Interviewer: The target is a rhodanese-like domain-containing protein from Cylindrospermopsis: MSNLTAEASELIARLRWGQPALTIVDLRDRPTYNHHRITGAISIPLGNLAERAKSSIHQDRQIYVYGENDMHATQGANILESAGFRNVGIISGGLPAWKTFGGPTEGFKP

The starting minibinder is: SMSLIEYIKEEIEKFRKEGKVEGSVLITLRDKNGEVEDAGFINLKELDKSDLEFIDKLYKNYPLDGYKVEIRAMKEFFQ

In silico complex, binder last:
Amino acid sequence: MSNLTAEASELIARLRWGQPALTIVDLRDRPTYNHHRITGAISIPLGNLAERAKSSIHQDRQIYVYGENDMHATQGANILESAGFRNVGIISGGLPAWKTFGGPTEGFKP
Amino acid sequence: SMSLIEYIKEEIEKFRKEGKVEGSVLITLRDKNGEVEDAGFINLKELDKSDLEFIDKLYKNYPLDGYKVEIRAMKEFFQ
């Protein structure tokens, strides 16, 4: 399946000015998410992604996923598409790229 | 006491009245430990079906006294 790839800078601009209706999913494990994440992302690790997304997200919602790297993000996007989600993209470069372009982050630092 | 969906609708109306229609708002649902349980970006200019369904799922999945709701304009995070 082919997924949309969004550059972090474009998505950041859309959130700031464009008013997208969307959900961001962090595919990393929960402790990693709790420590540092994209502001507004929800935690759904890869292993239960299809079930949790089906119960929480409408299949027509625009979803962007990110993981430890783009391969991990692509795995998650493919899972979501196979589960019936129609508007799935990945955030290229994940949290590191998001931070590089000045995107807001949150977390619980030790 | 006000239901979660009524609170969200009132806060959205405040953003509209304040002229904050230029960006997304972020709705975040946190549990009693402060951990994020759910979140989504909502289009203030026009709440589409996807936005409305996200809000409806919060209401249906949300026990009244177990969670805290945050609504923030996305531009508040860019300085």

Every structure and outcome here is computed, and none is measured.

What does Phe41Asn/Lys57Phe do to the binder?

Designer: Predicted affinity falls sharply. Phe41, on the binder's second strand, rests against target Leu15, Leu22, Ile24 and Gly40 and pairs backbones with Leu22. Small, polar asparagine loses all of that. On the binder's second helix, Phe57 only grazes target Ser56, where lysine makes closer contact.

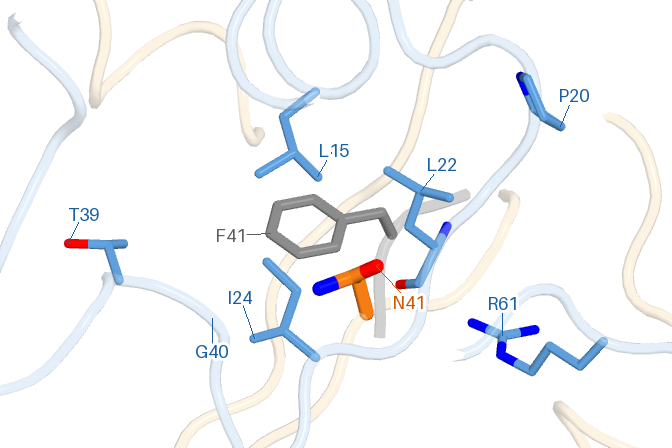
Phe41Asn near target Leu15, Leu22 and Ile24, with the old side chain gray, the new one orange and target residues blue. Here and below, any dashes link polar atoms that lie close in one sampled model; some don't hold up in repeat predictions, and the text doesn't count them.

Interviewer: And Leu26Gln/Phe54Tyr?

Designer: It is predicted to bind far more weakly. Leu26, on the first strand, covers target Thr39 and Gly40, while helical Phe54 skims target Arg61. Added polarity may suit these spots poorly, but no reliable pose emerges to explain the result.

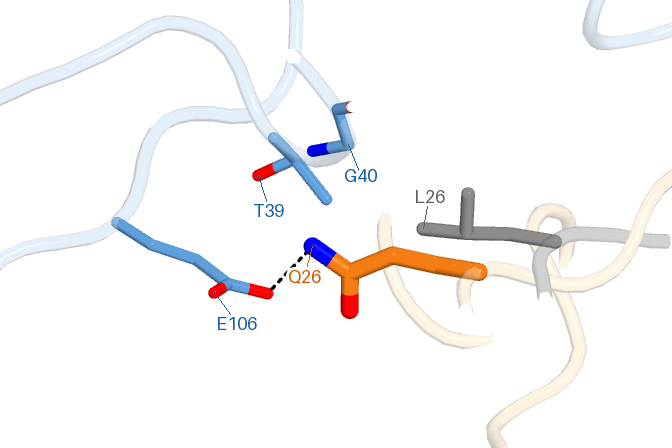
Leu26Gln beside target Thr39, Gly40 and Glu106.

Interviewer: What about Val36Asp/Phe41Asn?

Designer: Predicted affinity falls steeply. Asn41 keeps target Leu15 but loses Leu22 and Ile24. In a binder loop, Asp36 trades packing against target Tyr33 for a hydrogen bond, but sits near target Glu106, which probably repels it.

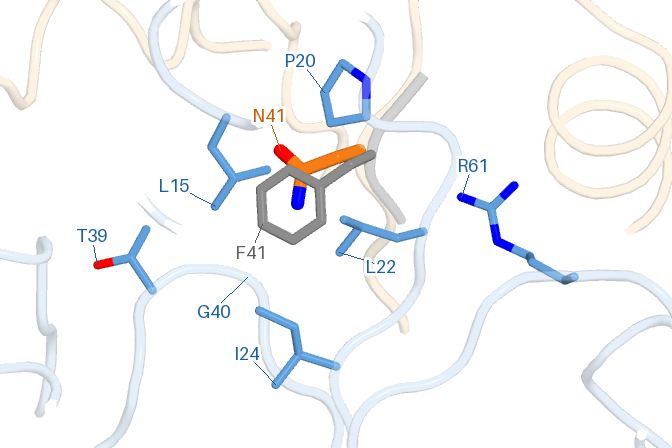
Phe41Asn with target Leu15, Leu22 and Ile24.

Interviewer: How does Phe41Ala/Lys57Glu fare?

Designer: It is expected to reduce affinity greatly. Alanine's methyl group hardly reaches target Leu15 and Leu22, and the backbone pairing disappears. Binder Glu57 only brushes target Ser56.

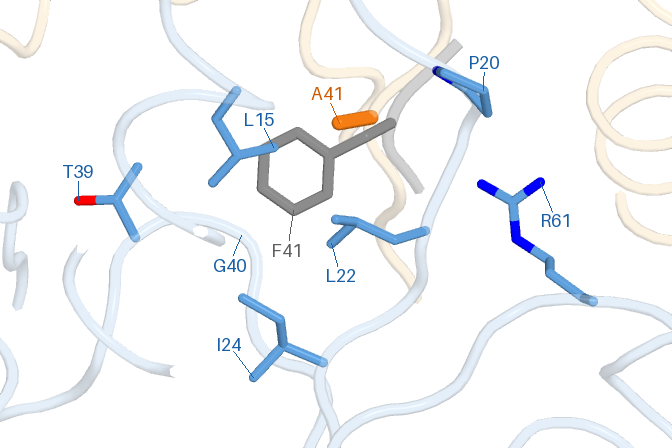
Phe41Ala with target Leu15, Leu22 and Ile24.

Interviewer: And Phe41Asn/Asn43Glu?

Designer: Predicted affinity falls a long way. Both changes alter the second strand, replacing the ring and an asparagine that hydrogen-bonds to the backbone of target Gln19. The binder's placement is too uncertain to describe new contacts.

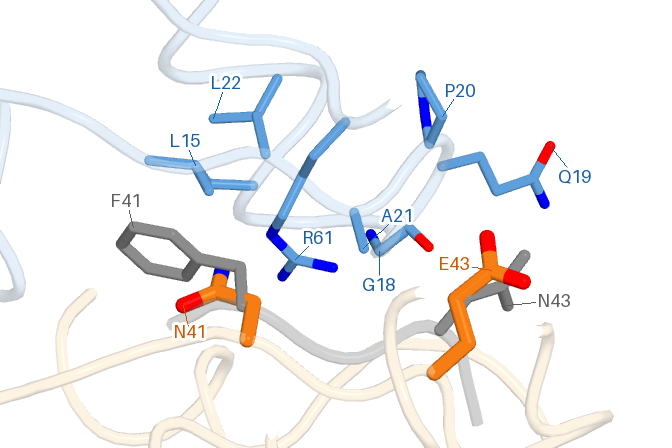
Phe41Asn/Asn43Glu near target Leu15, Gln19 and Leu22.

Interviewer: What happens with Val36Ala/Asp38Leu?

Designer: This design is predicted to bind more weakly. Shorter Ala36 loses most contact with target Tyr33 and the backbone hydrogen bond to target Arg30. Leu38, on the second strand, gains contact with target Ser56, apparently without compensating.

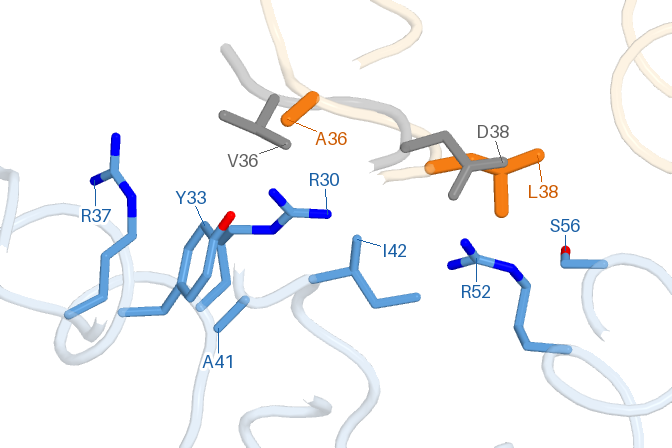
Val36Ala/Asp38Leu near target Arg30, Tyr33 and Ser56.

Interviewer: And Phe41Asp/Phe78Tyr?

Designer: Predicted affinity falls sharply. Asp41 forms a salt bridge with target Arg61 but gives up the hydrophobic contacts, and the binder shifts. Near the binder's tail, Tyr78 adds target Leu15, Trp98 and a hydrogen bond to Thr39's backbone. These gains seem unable to replace the ring at 41.

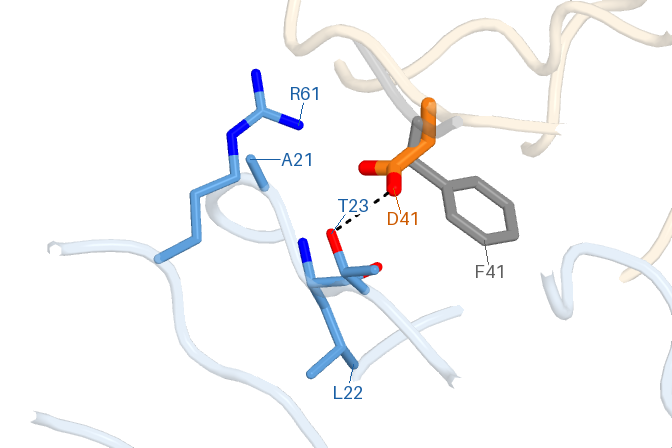
Phe41Asp near target Thr23 and Arg61, with the old binder overlaid on the new pose.

Interviewer: What about Lys57Leu/Phe77Tyr?

Designer: Predicted affinity rises, and this becomes the baseline. Binder position 57 moves its contact from target Ser56 to Ile57, a plausible hydrophobic match for leucine. In the tail, Tyr77 keeps the ring contacts with target Thr39 and Pro104. Neither change can be credited alone.

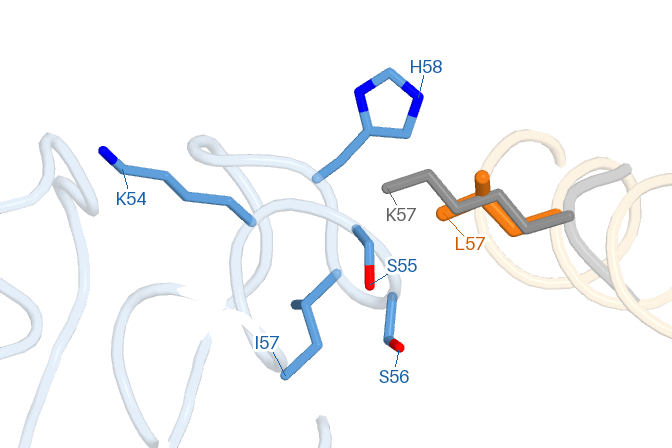
Lys57Leu beside target Ser56, Ile57 and His58.

Interviewer: From there, Glu22Ser/Phe54Leu?

Designer: The pair is expected to reduce affinity. Loop residue 22 loses its faint contacts around target Gln19, and binder Val21, Asn43 and Lys45 also lose interactions with that glutamine, which may matter. Leu54 still lies against target Arg61.

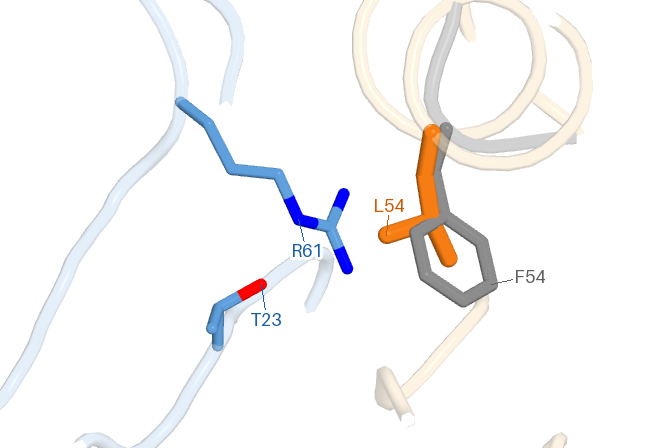
Phe54Leu near target Thr23 and Arg61.

Interviewer: And Ala39Leu/Tyr77Arg?

Designer: It is predicted to bind much more weakly. Ala39, on the second strand, sits against target Gly40, where leucine may be too bulky. Arginine puts a charge in place of the ring against target Thr39 and Pro104. Without a dependable pose, the cause stays uncertain.

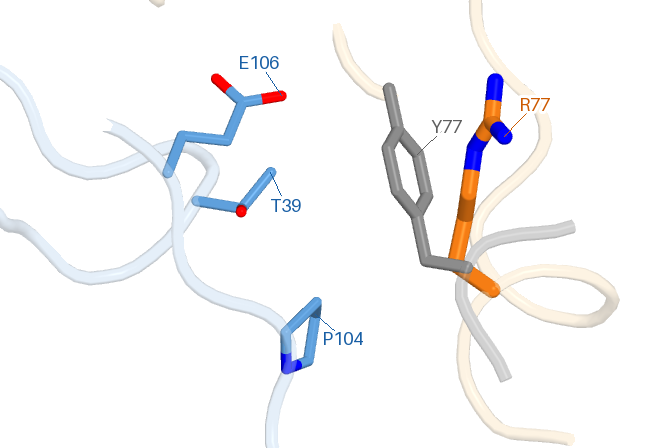
Tyr77Arg near target Thr39, Pro104 and Glu106.

Interviewer: How about Val36Phe/Ile42Glu?

Designer: Predicted affinity falls greatly. Phe36 gains contact with target Tyr33, and Glu42, on the second strand, gains a salt bridge with target Arg61. Elsewhere, contacts with target Gln19 and a salt bridge to target Arg30 vanish, though this hardly explains so large a fall.

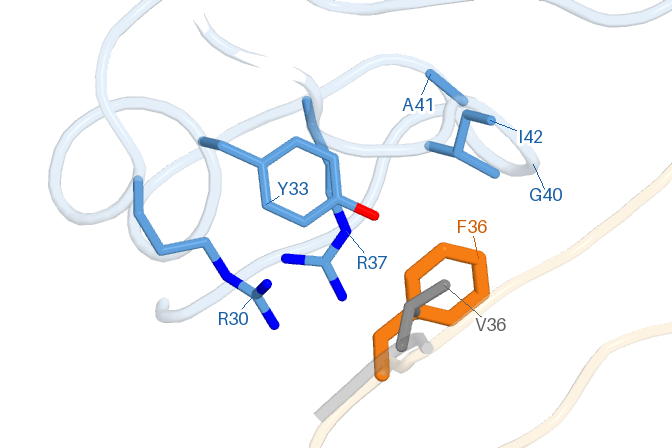
Val36Phe near target Arg30, Tyr33 and Arg37.

Interviewer: What does Asp38Asn/Ile42Val do?

Designer: It is predicted to bind more tightly and becomes the baseline. Where aspartate makes little contact, Asn38 hydrogen-bonds to the backbone of target Ser56, plausibly because its amide can donate a hydrogen. Binder Tyr62 also bonds to that serine. Val42 stays marginal, but its contribution cannot be separated.

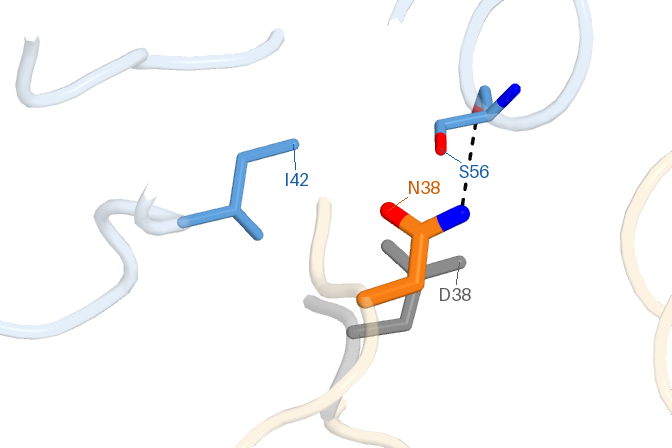
Asp38Asn beside target Ile42 and Ser56.

Interviewer: And Phe41Val/Glu53Ile?

Designer: Predicted affinity falls steeply. Val41 keeps target Leu15, Leu22 and the backbone pairing but loses Ile24 and Gly40, suggesting that hydrophobicity alone is insufficient. On the second helix, Ile53 preserves contact with target His58.

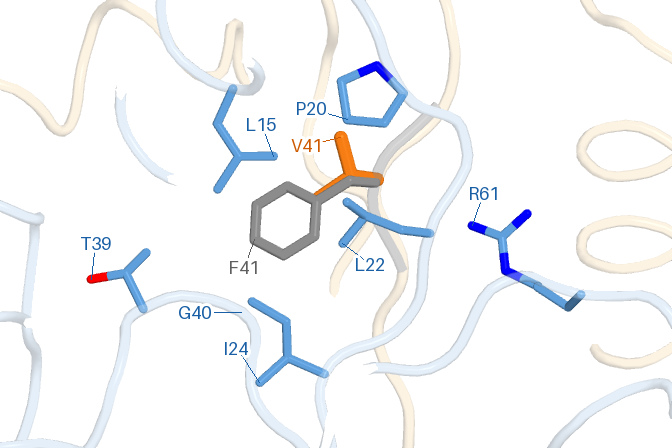
Phe41Val with target Leu15, Leu22, Ile24 and Gly40.

Interviewer: What about Asn38Leu/Ala39Val?

Designer: These changes are expected to reduce affinity greatly. Leu38 touches target Ile42, but its side chain cannot hydrogen-bond to Ser56. Val39 adds contact with target Gly40, Ala41 and Ile42, yet its bulk may disturb the fit, since the binder's first strand loses contacts.

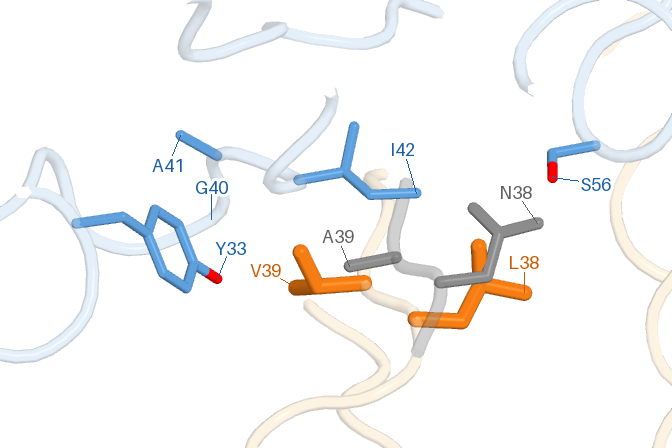
Asn38Leu/Ala39Val near target Gly40, Ile42 and Ser56.

Interviewer: And Phe41His/Lys75Ser?

Designer: Predicted affinity rises, making this the baseline. His41 keeps target Leu15, Leu22 and the backbone pairing, and adds Pro20. Like valine, it loses Ile24 and Gly40, so a flat ring may matter more than those particular contacts. In the tail, Ser75 drops lysine's contact with target Trp17. Either change could drive the gain.

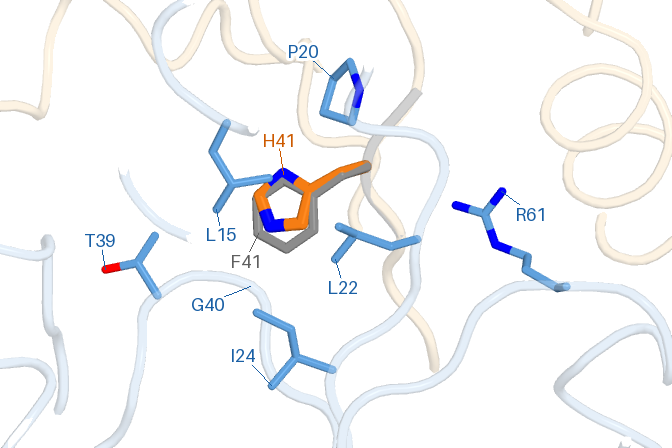
Phe41His with target Leu15, Pro20 and Leu22.

Interviewer: How does Thr28Ile/Asp48Thr fare?

Designer: Predicted affinity is essentially unchanged, so the baseline stays. Before and after, strand position 28 has no lasting target contact, and loop position 48 only skims target Ala21.

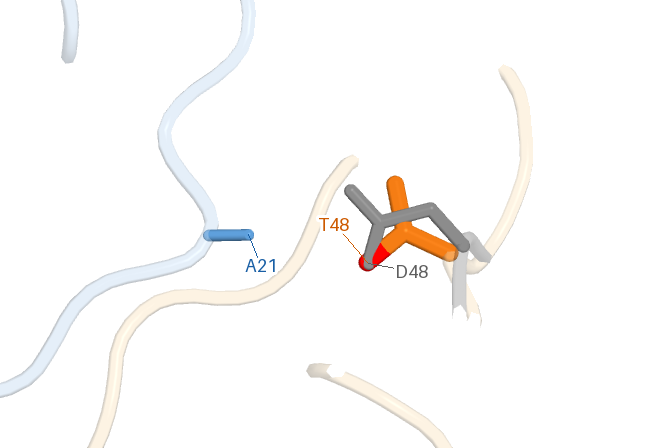
Asp48Thr beside target Ala21.

Interviewer: And Leu26Met/His41Asp?

Designer: It is predicted to bind far more weakly. Met26 loses target Thr39. Asp41 retains the backbone pairing and adds a salt bridge to target Arg61, but loses Pro20. A charge against target Leu15 and Leu22 is probably costly.

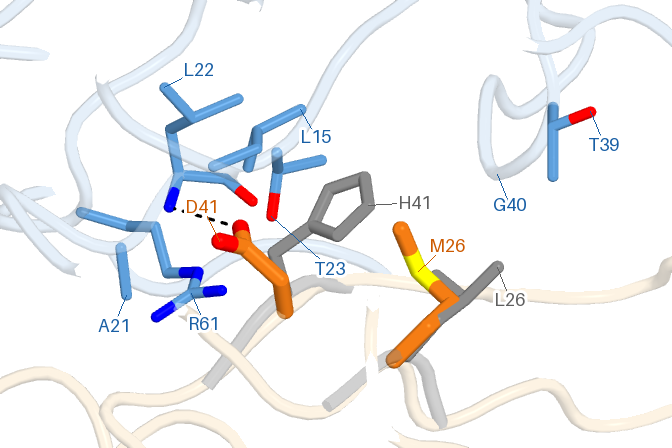
Leu26Met/His41Asp near target Leu15, Leu22, Thr39 and Arg61.

Interviewer: Which design is best overall?

Designer: The one carrying Asp38Asn/Phe41His/Ile42Val/Lys57Leu/Lys75Ser/Phe77Tyr. It is predicted to bind far more tightly than the start, with a confidently modelled interface: SMSLIEYIKEEIEKFRKEGKVEGSVLITLRDKNGEVENAGHVNLKELDKSDLEFIDLLYKNYPLDGYKVEIRAMSEYFQ

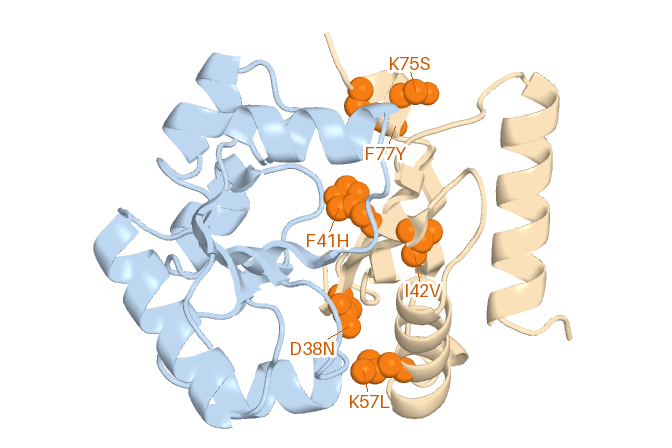
The final complex, with the target pale blue, the binder pale orange and side chains that differ from the start as orange spheres.

Interviewer: What does this target want from a binder?

Designer: The predictions favor a flat ring, histidine or phenylalanine, at binder position 41, lying against target Leu15 and Leu22 with its backbone paired to Leu22. They also favor asparagine at 38 for target Ser56, leucine at 57 for target Ile57, leucine at 26 over target Thr39 and Gly40, and a small residue at 39. The best design keeps aromatics at 77 and 78 against target Pro104, plus salt bridges from binder Asp51 and Arg72 to target Arg61 and Glu106, respectively.

They disfavor alanine, valine, asparagine or aspartate at 41, leucine at 38, bulk at 39, and new salt bridges gained at the expense of packing. Because the changes come in pairs, each single-position preference remains an inference.